The target is a nucleic acid-binding protein from Streptomyces.

Target sequence: MAASYDFPQALIDAQDELAQVRAELQALYQKVPWSAEPLDAWETHENAWRKSSRPASPGWDPEDAAEIARLRARELELAKLIVSHAFWSGLAPADVPAARDALKHHHEQPDS

Starting minibinder: SERLKRYVEIYELVQMLIKMLVEYEKNPGEHAEAIATINKILIMYLTSDDDEHILAIVKKFLQ

The two are predicted to dock like this:
Amino acid sequence: MAASYDFPQALIDAQDELAQVRAELQALYQKVPWSAEPLDAWETHENAWRKSSRPASPGWDPEDAAEIARLRARELELAKLIVSHAFWSGLAPADVPAARDALKHHHEQPDS
Amino acid sequence: SERLKRYVEIYELVQMLIKMLVEYEKNPGEHAEAIATINKILIMYLTSDDDEHILAIVKKFLQ
Repeated sequence: MAASYDFPQALIDAQDELAQVRAELQALYQKVPWSAEPLDAWETHENAWRKSSRPASPGWDPEDAAEIARLRARELELAKLIVSHAFWSGLAPADVPAARDALKHHHEQPDS
Repeated sequence: SERLKRYVEIYELVQMLIKMLVEYEKNPGEHAEAIATINKILIMYLTSDDDEHILAIVKKFLQ
């Protein structure tokens, strides 16, 4: 049965913002180099039947690093706000897991 | 209800993690790695449908 819950708007907004923040973080992580710190490339050459290597990394642009830090802090703030919200204490404990699931999918149309 | 059963198990473990987080944040320098791991789990709990992955990570952390 698709459960219907009367979520406070603040809880809906927090869940939506959390999803948006995570999408923005994903995009930034796809943009930035593999290492936040500048690192030289290296590889094993001699006697190596098992070659190891890593590419150089120029490090992260300070503006990207700052934005990632800001988004990660907001991400955590939203997570704590959602898990500590009083709405959950008003539900029977057996209903909380289903309500959590319904909140995660609240934008999806009801389906069978 | 199959999904609900997995969520009940995860919910109970997540409640334990929240209590641990409160204690660890009293001395965040000593527990930085644990705090970071718990925060990652909480975010996954709130945003992911991959219950088996969440459960595996929580159980590994709690060992």

All structures here are computed, and each outcome comes from comparing predicted interfaces rather than from a measurement.

## Step 1: Ile43Trp

Ile43, on the binder's second helix, rests against the target's Arg22 and Glu75. Swapping it for tryptophan is predicted to destabilize the complex. The variant cannot be placed reliably on the target, so it offers no contacts to interpret, but the indole is probably too bulky for this spot.

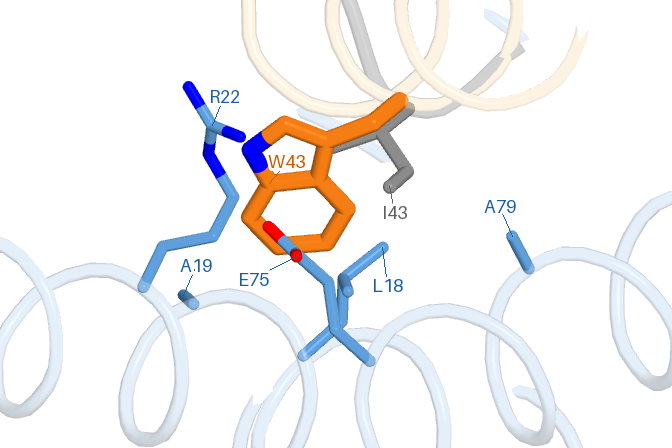
Ile43Trp laid onto the parent's pose, with the old side chain in gray, the new one in orange, and target Leu18, Ala19, Arg22, Glu75 and Ala79 in blue. In every panel, a dashed line is a polar contact in that particular model; the discussion ignores those that don't recur across predictions.

## Step 2: Arg3Lys

On the first helix, Arg3 forms a salt bridge with target Asp101. With lysine in its place, predicted affinity is essentially unchanged, and the parent stays. Lys3 keeps the charge but finds no lasting partner, which suggests that the bridge contributes little.

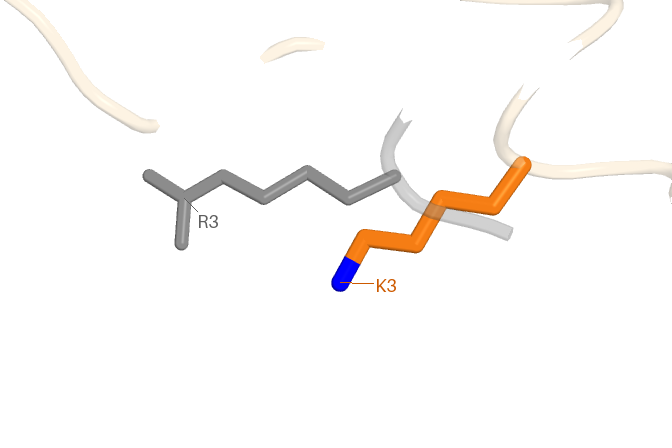
Arg3Lys, with the parent laid onto the new pose and no target residue near enough to draw.

## Step 3: Ser48Tyr

Ser48 lies in the loop after the second helix, where its backbone hydrogen-bonds to target Lys104. The tyrosine variant comes out behind in the prediction, and its position on the target becomes uncertain. Tyrosine could make the same backbone bond, so the trouble may be fitting a large ring into this turn.

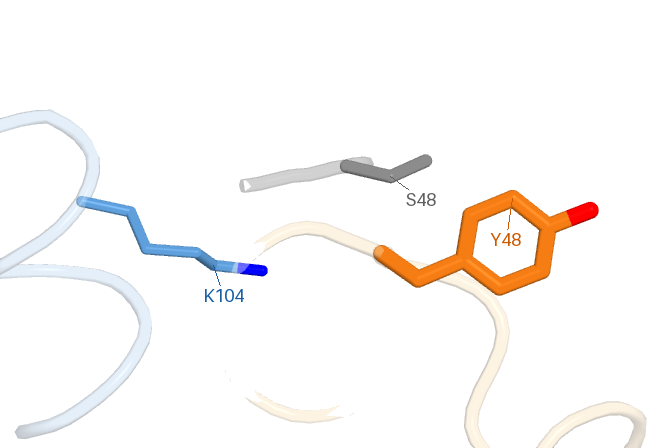
Ser48Tyr beside target Lys104.

## Step 4: Arg3Asn

This swap replaces Arg3, the partner of target Asp101, with a short, neutral asparagine. The modelled interface neither improves nor deteriorates, so arginine is retained. Asn3 makes no steady contact, and taken with the lysine result, this implies that the position needs neither the bridge nor the charge.

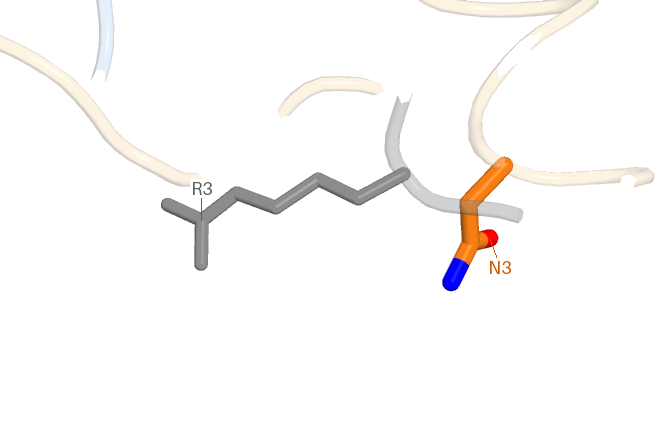
Arg3Asn, with the parent superimposed on the new pose and no target residue within drawing range.

## Step 5: Asn39Leu

Asn39, on the second helix, sits against target Leu76. When it becomes leucine, predicted binding is weaker. No dependable pose emerges, which leaves the cause unclear. A hydrophobic neighbour on the target is apparently not enough to make leucine a good replacement for the amide.

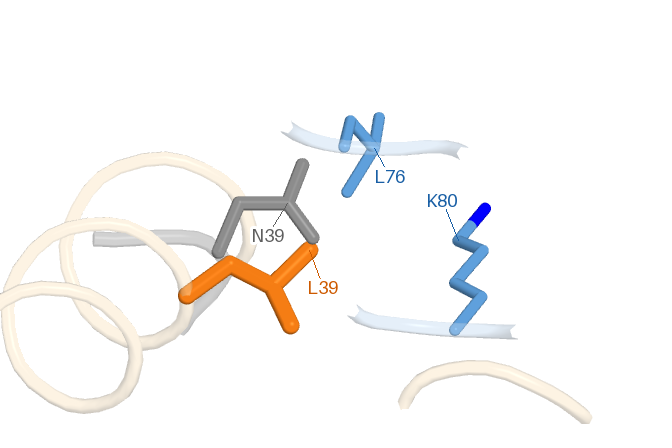
Asn39Leu laid onto the parent's pose, near target Leu76 and Lys80.

## Step 6: Leu46Tyr

Near the end of the second helix, Leu46 contacts target Leu18, Ala79, Ile82 and Val83, while its backbone hydrogen-bonds to target Gln15 and Arg100. With tyrosine here, the modelled interface deteriorates. The binder no longer docks convincingly, perhaps because this nonpolar pocket cannot accommodate a long ring with a polar tip.

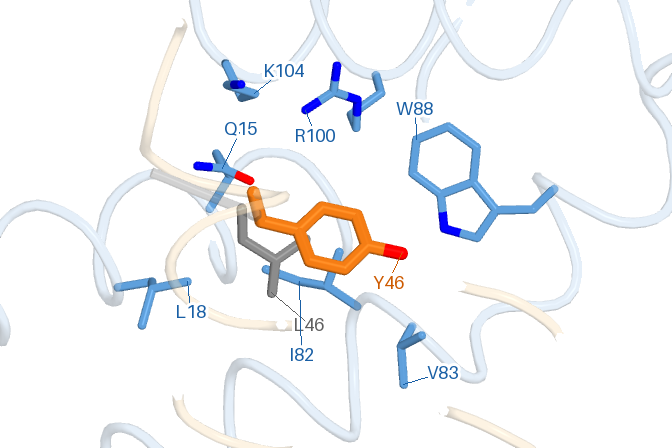
Leu46Tyr among target Gln15, Leu18, Ile82, Val83, Trp88, Arg100 and Lys104.

## Step 7: Asp49His

The binder's loop residue Asp49 hydrogen-bonds to target His105 and lies close to the like charge of target Asp101. Predicted affinity is lower with histidine, and no trustworthy pose is found. Any relief from repulsion may be outweighed by losing a carboxylate that suits the target's His105 and nearby Lys104.

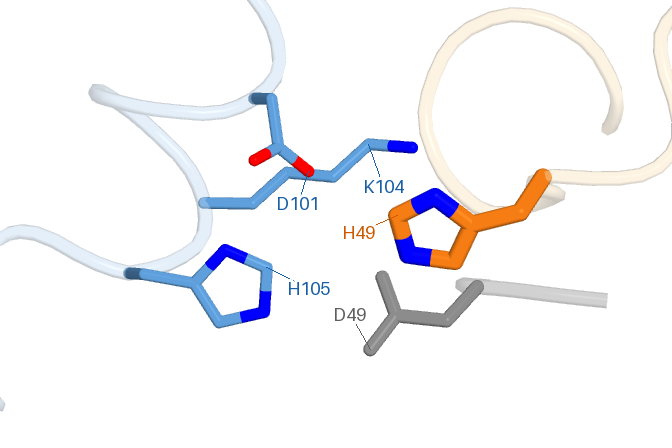
Asp49His with target Asp101, Lys104 and His105.

## Step 8: Leu46Val

Leu46, in the pocket formed by target Leu18, Ala79, Ile82 and Val83, now becomes valine. Predicted binding is far stronger, and this variant becomes the parent.

Val46 keeps target Leu18, Ala79 and Ile82 and the backbone bond to Gln15, but gives up Val83 and the bond to Arg100. Elsewhere, binder Tyr11 reaches target Pro93, binder Ile43 trades target Arg22 for Leu76, and binder Thr47 loses its hydrogen bond to Arg22. The likely explanation is fit: a compact hydrophobic side chain still occupies the pocket while letting both helices settle differently.

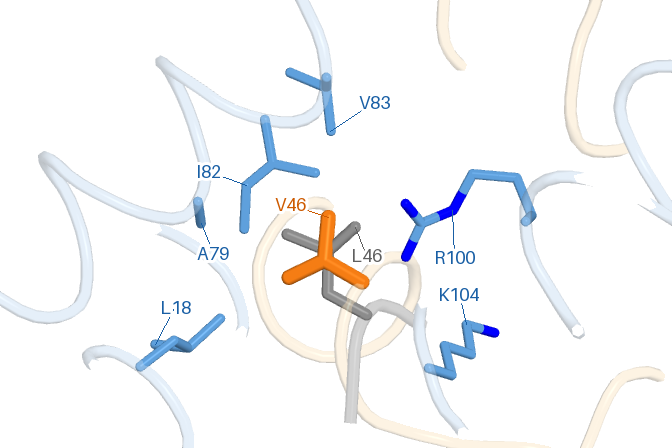
Leu46Val with target Leu18, Ala79, Ile82, Val83, Arg100 and Lys104.

## Step 9: Val46Trp

The parent's Val46, touching target Leu18, Ala79 and Ile82, is swapped for tryptophan. This is predicted to destabilize the complex, so valine stays.

Trp46 reaches target Ile82, Val83, Trp88, Arg100, Leu103 and Lys104, with hydrogen bonds to Gln15 and Lys104. However, it leaves target Leu18 and Ala79. Binder Thr47 also loses Leu18, and binder Tyr11 shifts from target Pro93 to Trp88. As with tyrosine, bulk probably keeps the second helix from seating well, despite the extra contacts.

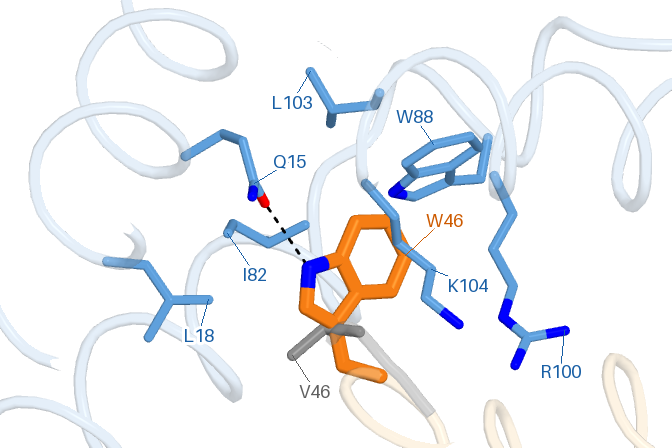
Val46Trp surrounded by target Gln15, Leu18, Ile82, Trp88, Arg100, Leu103 and Lys104.

## Step 10: Ile18Tyr

Binder Ile18, on the first helix, touches only target Val83. The tyrosine variant comes out ahead in the prediction, and the swap is carried forward alongside Val46.

Tyr18 spans target Lys80, Val83 and Ser84. Along the same helix, binder Tyr11 gains target Trp88, binder Val14 meets Val83, and binder Gln15 hydrogen-bonds to the Val83 backbone, although Val46 loses its bond to the target's Gln15. A broad ring with a hydroxyl plausibly suits this partly polar surface and helps the first helix lie against it.

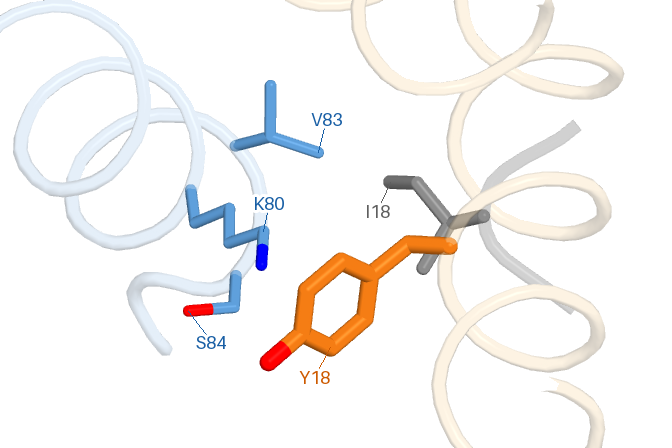
Ile18Tyr against target Lys80, Val83 and Ser84.

## Step 11: Thr47Val

Thr47 ends the second helix, leaning on target Leu18 and Arg22. Valine leaves predicted binding about where it was and is not adopted. It touches the same residues with a similar branched shape, so the threonine hydroxyl seems dispensable.

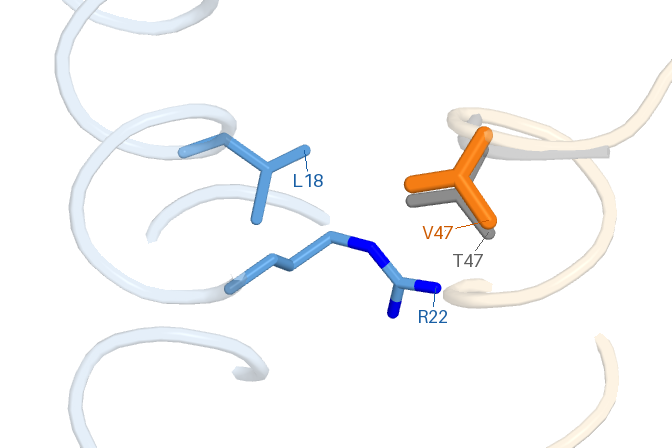
Thr47Val next to target Leu18 and Arg22.

## Step 12: Tyr11Met

In the first helix, Tyr11 lies against target Trp88 and Val96. The modelled interface deteriorates when methionine replaces it. Met11 holds Val96 but loses Trp88. Meanwhile, binder Asp49 exchanges a salt bridge with target Lys104 for a hydrogen bond to His105, and Val46 regains its bond to target Gln15. A flexible chain probably covers this hydrophobic patch less well than a ring.

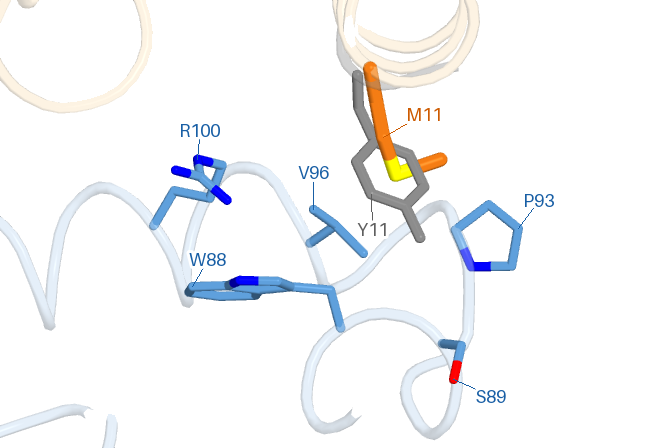
Tyr11Met with target Trp88, Ser89, Pro93, Val96 and Arg100.

## Step 13: Leu21Asn

Farther along the first helix, Leu21 rests on target Lys80. An asparagine here comes out level in the prediction, and the parent keeps leucine. Asn21 only grazes the lysine, suggesting that this packing matters little.

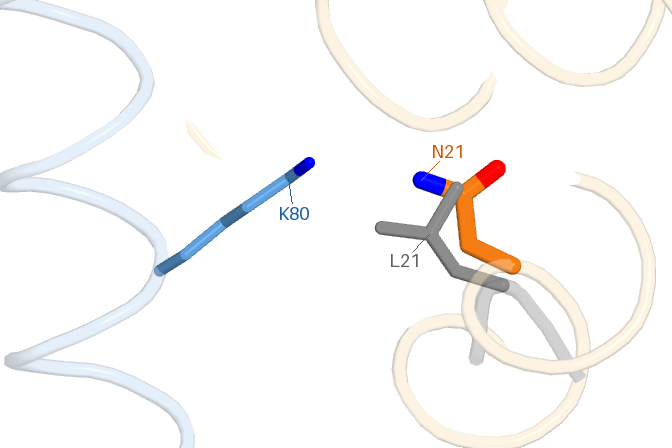
Leu21Asn beside target Lys80.

## Step 14: Met20Arg

Met20, also on the first helix, has no lasting contact with the target. Arginine makes no appreciable difference to predicted affinity and is not carried forward. It finds no partner either, presumably because the position faces away from the interface. Binder Tyr45 loses a backbone bond to target Lys104 at no evident cost.

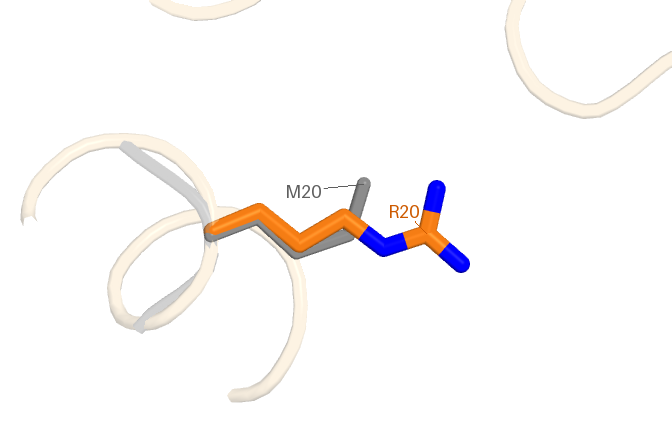
Met20Arg, with no target residue close enough to show.

## Step 15: Tyr7Arg

Tyr7, early in the first helix, contacts target Pro97 in the parent. Swapping it for arginine is predicted to stabilize the complex, and the variant takes over as parent.

Arg7 still lies against Pro97 and adds a salt bridge to target Asp101. Arginine can do both, packing with its aliphatic stem and pairing through its charged tip. That pairing appears to outweigh the nearby positive charge of target Arg100 and the loss of backbone bonds from binder Tyr45 and Ser48 to target Lys104.

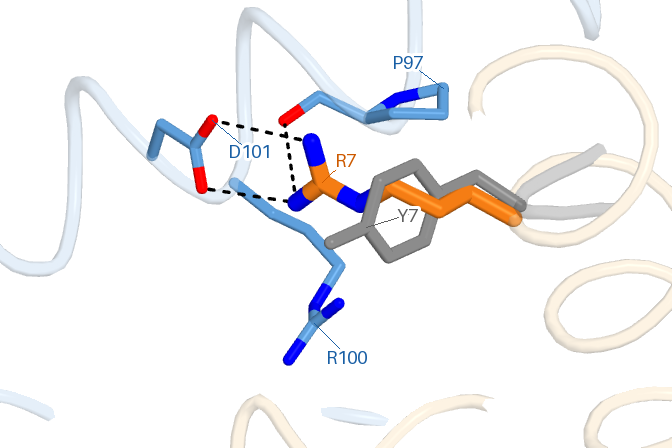
Tyr7Arg with target Pro97, Arg100 and Asp101.

## Step 16: Glu25Arg

Late in the first helix, Glu25 forms a salt bridge with target Lys80, and arginine reverses its charge. Predicted binding is neither stronger nor weaker, so glutamate remains. Arg25 now sits near a like charge without apparent penalty, perhaps because both side chains are mobile and exposed to solvent.

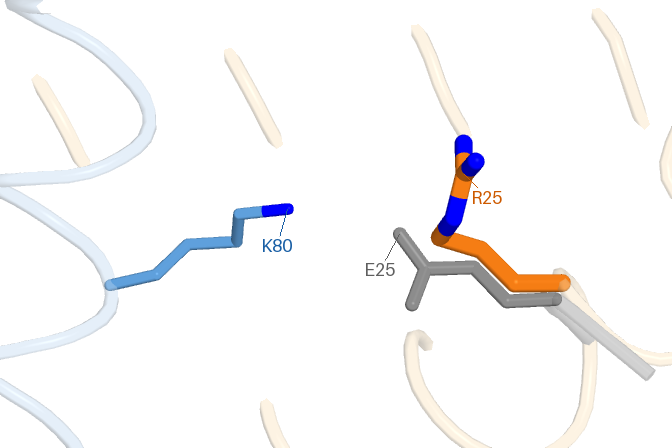
Glu25Arg near target Lys80.

## Step 17: Tyr11Ile

In this parent, Tyr11 touches target Trp88, Pro93 and Val96. With isoleucine, predicted affinity is lower. Ile11 keeps Val96 and picks up Pro97 but loses Trp88 and Pro93, while binder Leu4 and Val8 both come off Pro97. Backbone bonds return at binder Val46 and Ser48 without making up the difference. As with methionine, the likely shortfall is the ring's reach to Trp88.

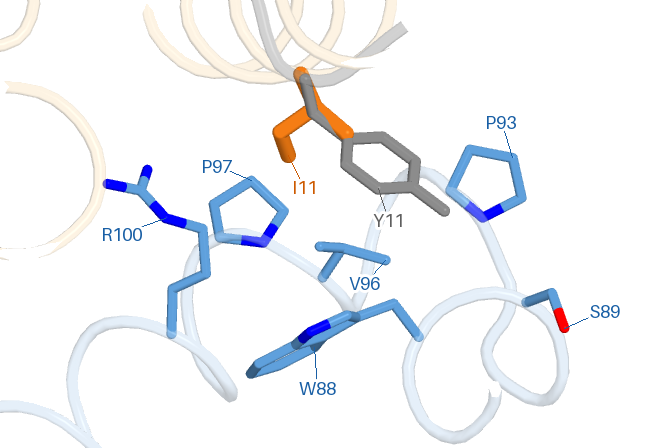
Tyr11Ile among target Trp88, Ser89, Pro93, Val96, Pro97 and Arg100.

## What the target wants

The best design combines Leu46Val, Ile18Tyr and Tyr7Arg. Its interface is confidently modelled, and its predicted binding is far stronger than that of the start.

Final sequence: SERLKRRVEIYELVQMLYKMLVEYEKNPGEHAEAIATINKILIMYVTSDDDEHILAIVKKFLQ

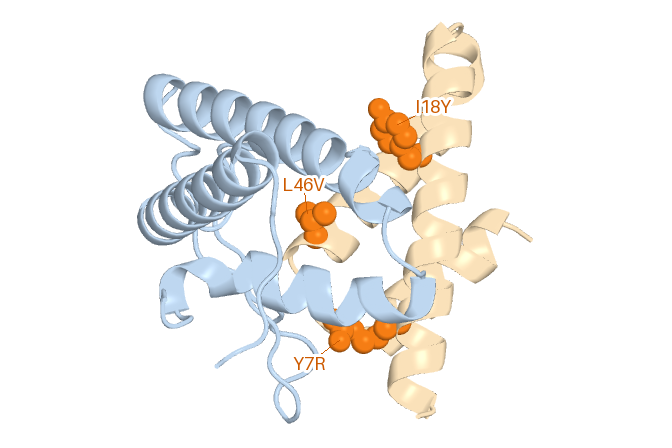
The whole final complex, with the target in pale blue, the binder in pale orange, and the changed side chains Arg7, Tyr18 and Val46 as orange spheres.

Above all, the predictions favor a compact hydrophobic side chain at binder position 46, facing target Leu18, Ala79 and Ile82. Valine does much better than leucine, and the large aromatics tried there fare poorly. On the first helix, they favor tyrosine at position 11, against target Trp88, Pro93 and Val96, and at position 18, across target Lys80, Val83 and Ser84. At position 7 they prefer arginine, which both covers target Pro97 and pairs with Asp101.

The predictions argue against replacing binder Tyr11 with methionine or isoleucine, and against bulky rings at positions 43 and 48. They also prefer Asn39 to leucine and Asp49 to histidine, though the reasons are less certain. Binder positions 3, 20, 21, 25 and 47 tolerate the swaps tried, even where a salt bridge disappears, so the predicted value of a contact depends on where it sits and how well the side chain fits.